Client: The target is the Bola-like protein from Chlamydomonadales.

Target sequence: MAEASGPISNAIKTKLTEALQPTSMRLVNQSSAHSGHFGHDGSAASDSGETHFKLEVVSTRFDKMPMIKRHQLIYSLLDEEIKAGVHALTMSTKTPTEAAR

Starting minibinder: SQKEILKKIKKIFDEFEKKFEEKAKEAEKLGDEEELEKISVPYAYLKMILINGKATEETLEEALEAFKALDEDFDVERKAFKKVFKEVQ

Predicted starting complex, target first:
């Protein structure tokens, strides 16, 4: 599917671009695979169909950073979006060297 | 109550995170990306529940499903989480 394009998706891309200056980034909205399972939860993310994402991000800011720290950084950067109802985020977080392998 | 449920999830998360750190370091050393992905998914669901401050039937069920992929080293955490899920139902 094409890259994610809703209001929460745009905020995620903006925040990650600013903080990580990635050499590449891809964000896919996977919410339609889960739509209707438990219905609407009243959150902004649920209202816009933006609750589940897959993120691929390559950045030199991950140099010498273990994977758990990379994920913790991203959770802190996206605090507002998670509070808005994003509750599934799978991630591939690599340095350019790691991505070239 | 939500407060009590989240407190139980926090306890499970803290123990899970210790095991996660050990297994993630070993998997990174071995280049085992499949293992990294498997253990990262339940970590993400629990972390996001705690950040969001809401434990819903949907998010708990998704987290429980993610625990199913884990080996028996995580049996204690998986069983504790299943008990929490039943309390929400």
């Amino acid at each position: 599917m094409a890259e994610a394009s809703g209001p929460i998706s745009n905020a995620i891309k903006t925040k990650l671009t600013e903080a990580l200056q990635p050499t590449s980034m891809r964000l896919v909205n996977q919410s339609s695979a889960h739509s209707g399972h438990f219905g609407h939860d009243g959150s902004a993310a649920s209202d816009s169909g933006e609750t589940h994402f897959k993120l691929e991000v390559v950045s030199t800011r991950f140099d010498k950073m273990p994977m758990i720290k990379r994920h913790q950084l991203i959770y802190s950067l996206l605090d507002e979006e998670i509070k808005a109802g994003v509750h599934a985020l799978t991630m591939s977080t690599k340095t350019p060297t790691e991505a070239a392998r | 109550s939500q407060k009590e449920i989240l407190k139980k999830i926090k306890k499970i998360f803290d123990e899970f995170e210790k095991k996660f750190e050990e297994k993630a370091k070993e998997a990174e050393k071995l280049g085992d990306e499949e293992e990294l992905e498997k253990i990262s998914v339940p970590y993400a669901y629990l972390k996001m529940i705690l950040i969001n401050g809401k434990a819903t039937e949907e998010t708990l069920e998704e987290a429980l499903e993610a625990f199913k992929a884990l080996d028996e080293d995580f049996d204690v955490e998986r069983k504790a989480f299943k008990k929490v899920f039943k309390e929400v139902q």

Consultant: Every structure and binding outcome here is a computed prediction, not a measurement.

Client: What happens with the binder mutations Y43T and E57K?

Consultant: Predicted binding is much weaker. Y43, on helix 2, lies against the target's I68 and Y75 and hydrogen-bonds to its Q72, whereas threonine only grazes Y75. Position 57, on helix 3, has little contact to lose, so the missing ring is the likelier cause.

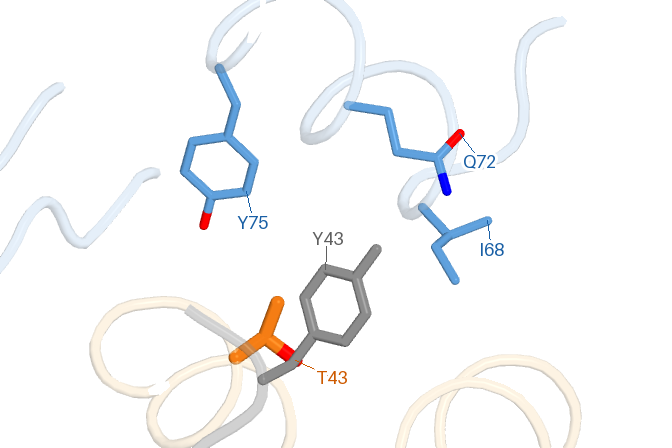
Y43T beside target I68, Q72 and Y75, with the old side chain gray, the new one orange and target residues blue. Each close-up shows one of several predicted models, with close polar atoms joined by dashes; some don't hold up in repeat predictions, and the text doesn't count them.

Client: How about K47M with E65D?

Consultant: Predicted binding is about the same, so the starting design remains the incumbent. On helix 2, methionine rests on the target's Y75 as lysine does, suggesting that a long carbon chain serves without the charge. Neither residue at 65 holds a target contact.

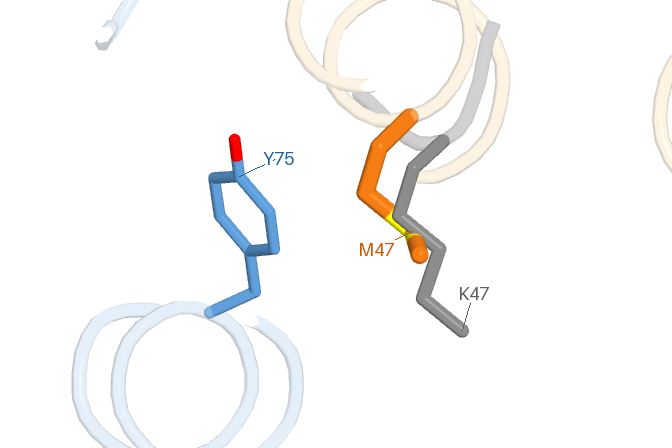
K47M next to target Y75.

Client: And F20N with E58D?

Consultant: This mutant has weaker predicted binding. F20, on helix 1, covers the target's M67 and I68, nonpolar side chains that the small, polar asparagine hardly reaches. On helix 3, D58 trades contact with target F38 for a hydrogen bond to H37. Either mutation could be responsible.

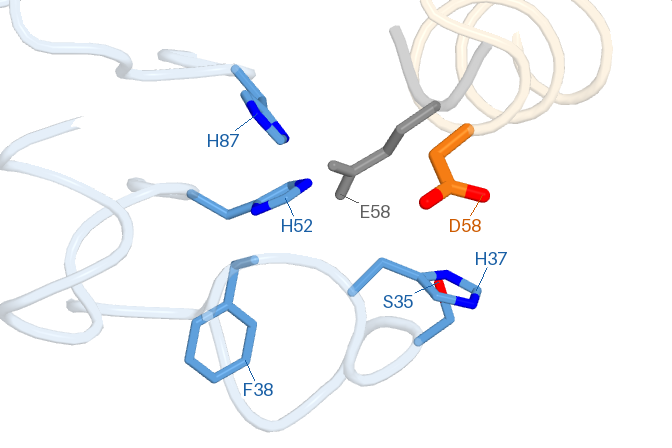
E58D among target H37, F38, H52 and H87.

Client: What do Y45M and I51R do?

Consultant: They make predicted binding far weaker. Both sit on helix 2. Methionine loses the tyrosine's contact with target A88, while arginine keeps target I82, drops K83 and forms a salt bridge with D79. That new charge pair apparently cannot repay the lost packing.

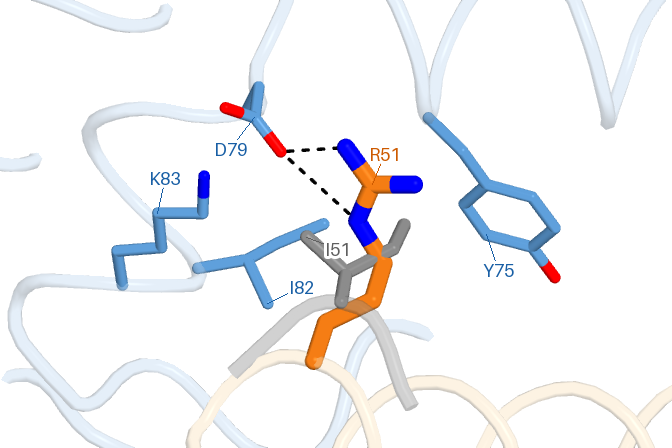
I51R with target Y75, D79, I82 and K83.

Client: What about I51Y and E62F?

Consultant: Binding is predicted to be much weaker. In the incumbent, I51 meets the target's I82 and K83, and E62 on helix 3 hydrogen-bonds to its H52, which phenylalanine's side chain cannot do. The mutant has no reliable placement, so its new contacts are unknown.

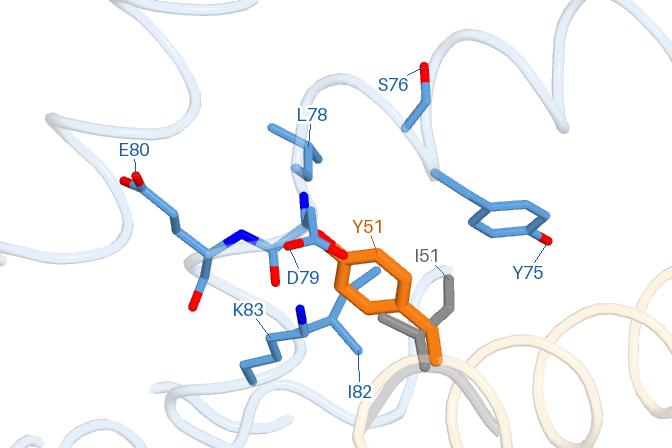
I51Y laid onto the incumbent's pose, near target Y75, D79, I82 and K83.

Client: How do S40Q and A44L fare?

Consultant: Predicted binding weakens sharply. These small helix 2 residues originally just brush the target. Glutamine now reaches its H71 and leucine its Y75, T90 and M91, but binder Y43 loses its hydrogen bond and I51 part of its packing. Perhaps the added bulk keeps the helix from seating properly.

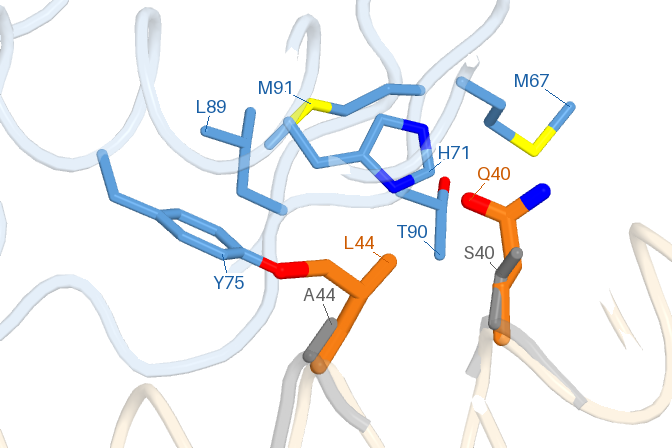
A44L and S40Q facing target H71, Y75, T90 and M91.

Client: And Y43S with E58P?

Consultant: The prediction is much weaker binding. Serine removes the ring that lies on target I68 and Y75, and proline, replacing a glutamate against target F38, may distort helix 3. Both are only inferences, as this mutant cannot be positioned with confidence.

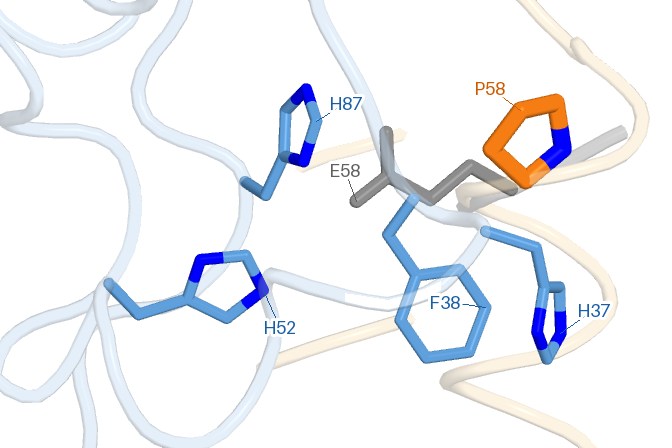
E58P with target H37, F38, H52 and H87.

Client: What comes of Y45F and E62M?

Consultant: Predicted binding is weaker. F45 still touches target A88, and M62 lies against target H34 and H52, but the glutamate's hydrogen bond to H52 is gone, as are those from binder Y43 and N52. Polar groups may suit this histidine-rich patch better.

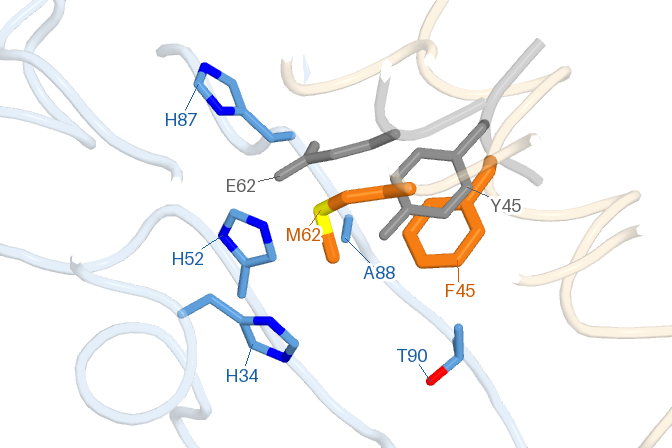
E62M and Y45F near target H34, H52, H87 and A88.

Client: How about E17A and E58N?

Consultant: The pair weakens predicted binding. Alanine on helix 1 cannot keep E17's hydrogen bond to target Q72, and binder Y43 loses its bond to the same residue. N58 also retains little of the contact with target F38, so the cause could lie at either site.

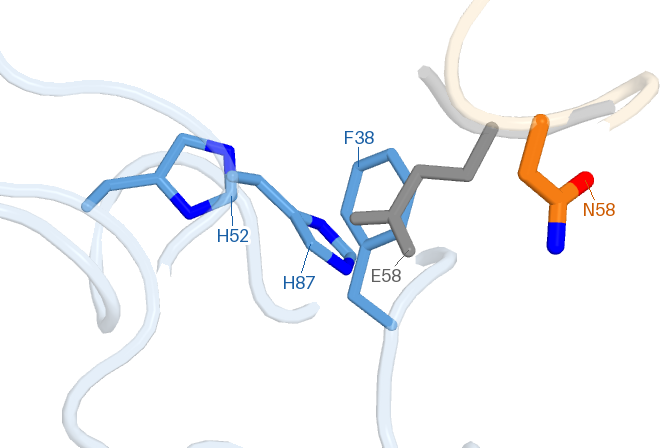
E58N beside target F38, H52 and H87.

Client: And M48T with I51A?

Consultant: There is little change in predicted binding, and the incumbent stays. M48, on helix 2, spans the target's Y75, I82 and V86 through L89. Threonine covers less but hydrogen-bonds to the backbone of target H87, while A51 only skims I82 and K83. That bond, and a new one from binder N52 to the target's V86 backbone, may offset the lost packing.

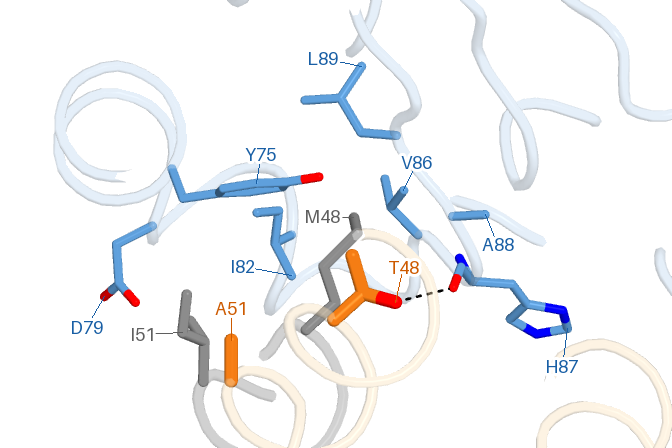
M48T and I51A with target Y75, I82, H87 and A88.

Client: What about L36D and Y43F?

Consultant: Predicted binding comes out far weaker. F43 keeps the ring on target I68 and Y75 but lacks the hydroxyl that bonds to Q72. D36, on helix 2, still meets target M67, placing a charge against a nonpolar side chain, which is plausibly costly. The two effects cannot be separated here.

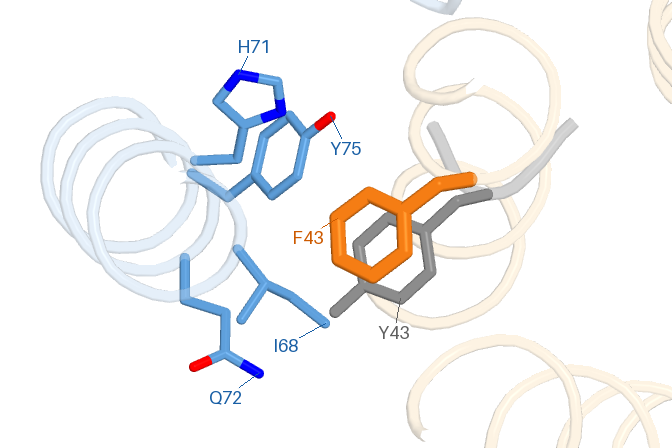
Y43F amid target I68, H71, Q72 and Y75.

Client: What do E21I and E28I do?

Consultant: They leave predicted binding essentially level and are not kept. On helix 1, I21 touches target I68 as the glutamate does, and I28 replaces a hydrogen bond to target M67's backbone with packing on that residue. Gains and losses elsewhere may cancel out.

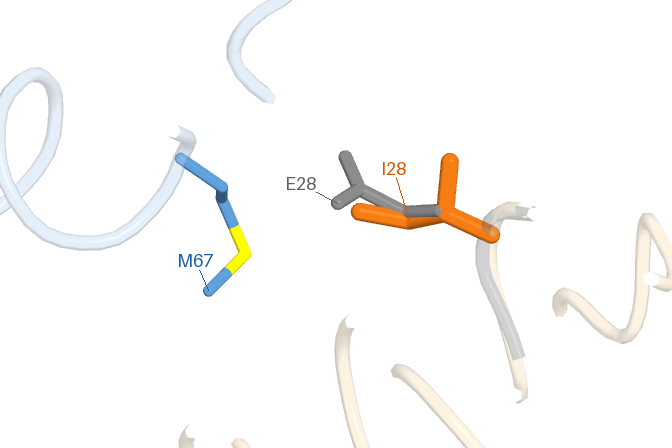
E28I by target M67, with the old binder laid onto the new pose.

Client: And Y43V with Y45G?

Consultant: Weaker binding is predicted. Neither replacement holds a steady contact, whereas the tyrosines together reach the target's I68, Q72, Y75 and A88. Glycine may also loosen helix 2. The contacts don't explain why this costs less than the earlier Y43 mutants.

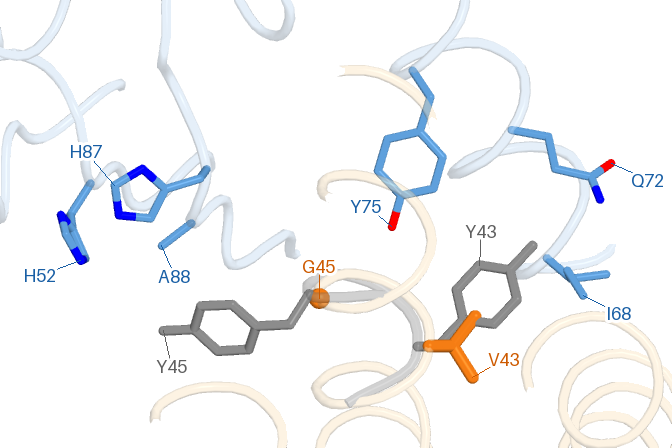
Y43V and Y45G opposite target I68, Q72, Y75 and A88.

Client: How do Y43W and I51W fare?

Consultant: Predicted binding is weaker. W43 contacts the target's I68, H71 and Y75 without bonding to Q72. W51 reaches its Y75, S76 and I82 and hydrogen-bonds to D79, but binder N52 loses its bond to the target backbone. The larger rings may gain surface at the expense of fit.

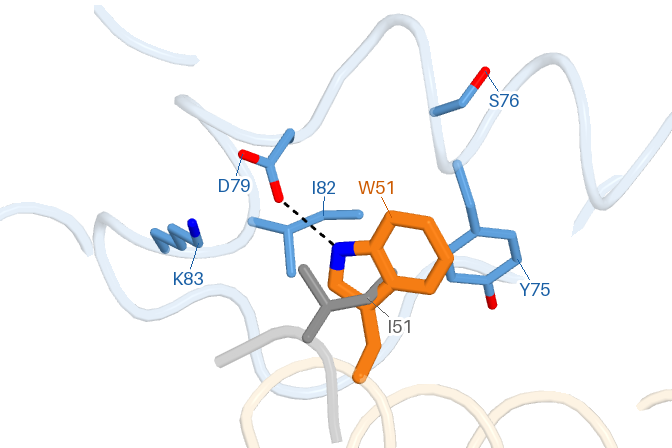
I51W with target Y75, S76, D79, I82 and K83.

Client: What about A24L and K29E?

Consultant: Predicted binding is stronger, and this mutant becomes the incumbent. On helix 1, A24 scarcely reaches target M67, while leucine settles against neighboring I68, although binder E28 loses its backbone hydrogen bond. Position 29 has no lasting contact either way, so better cover of this nonpolar patch is the likelier reason, though it isn't isolated.

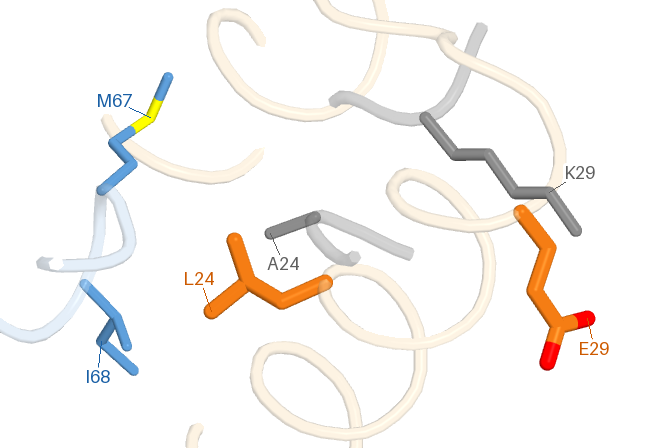
A24L and K29E with target M67 and I68.

Client: And K25D with L36K, on that design?

Consultant: Binding is predicted to be stronger, so both join the incumbent. D25, on helix 1, gains a glancing contact with target M67, and K36 gives up most of the leucine's packing there. Binder F20 and E21 pick up target H71 and I68 respectively, while L24 leaves I68 and Y43 loses its hydrogen bond. Helix 1 may be resettling, but the contacts give no clear explanation.

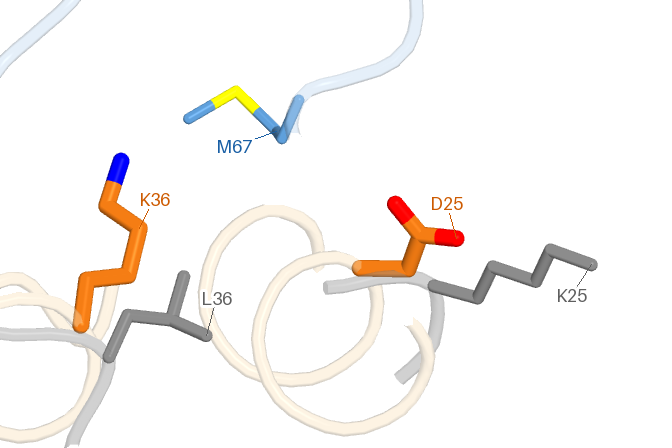
L36K and K25D around target M67, with the old binder laid onto the new pose.

Client: What happens with E33D and K47Q?

Consultant: Predicted binding is much weaker than the incumbent's. Both helix 2 positions keep their partners: D33 still forms a salt bridge with target K94, and Q47 still lies on target Y75. Binder A44 and E58 switch contacts, but nothing obvious accounts for so large a drop.

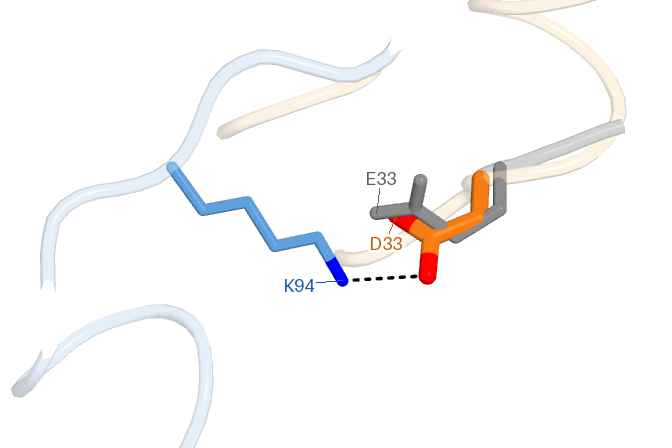
E33D beside target K94.

Client: Which design is best overall?

Consultant: The one carrying A24L, K25D, K29E and L36K. Its predicted binding is much stronger than the starting design's, and its interface is modelled with confidence.

Final sequence: SQKEILKKIKKIFDEFEKKFEEKLDEAEELGDEEEKEKISVPYAYLKMILINGKATEETLEEALEAFKALDEDFDVERKAFKKVFKEVQ

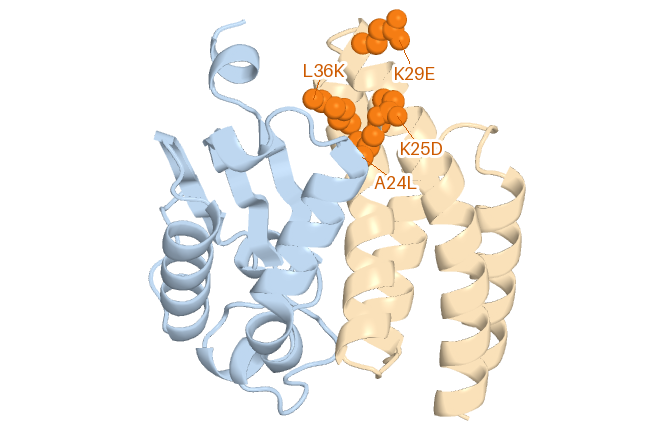
The final complex, with the target pale blue, the binder pale orange and side chains that differ from the start as orange spheres.

Client: So what does this target want from a binder?

Consultant: The predictions favor nonpolar cover for the target's M67 and I68, from binder F20 and L24. On helix 2 they favor tyrosine at 43, across target I68 and Y75. Every mutant replacing it fares worse, though always with a second mutation, and its hydrogen bond appears dispensable. Binder M48 and I51 cover the area around target I82, where a smaller threonine and alanine pair is tolerated, and lysine or methionine at 47 can lie on target Y75.

Around that core, the favored design uses polar side chains: binder E17 to target Q72, E33 and E37 to target K94 and K54, Y45 and E62 to target H52, and N52 to the target backbone. Helix 3 glutamates, including E58, rest on target F38.

The paired results argue against enlarging binder positions 40 and 44 together, putting arginine or aromatics at 51, or making 62 nonpolar. At 36, lysine appears acceptable and aspartate suspect. Extra contacts alone do not bring stronger predicted binding, so add bulk only where there seems to be room.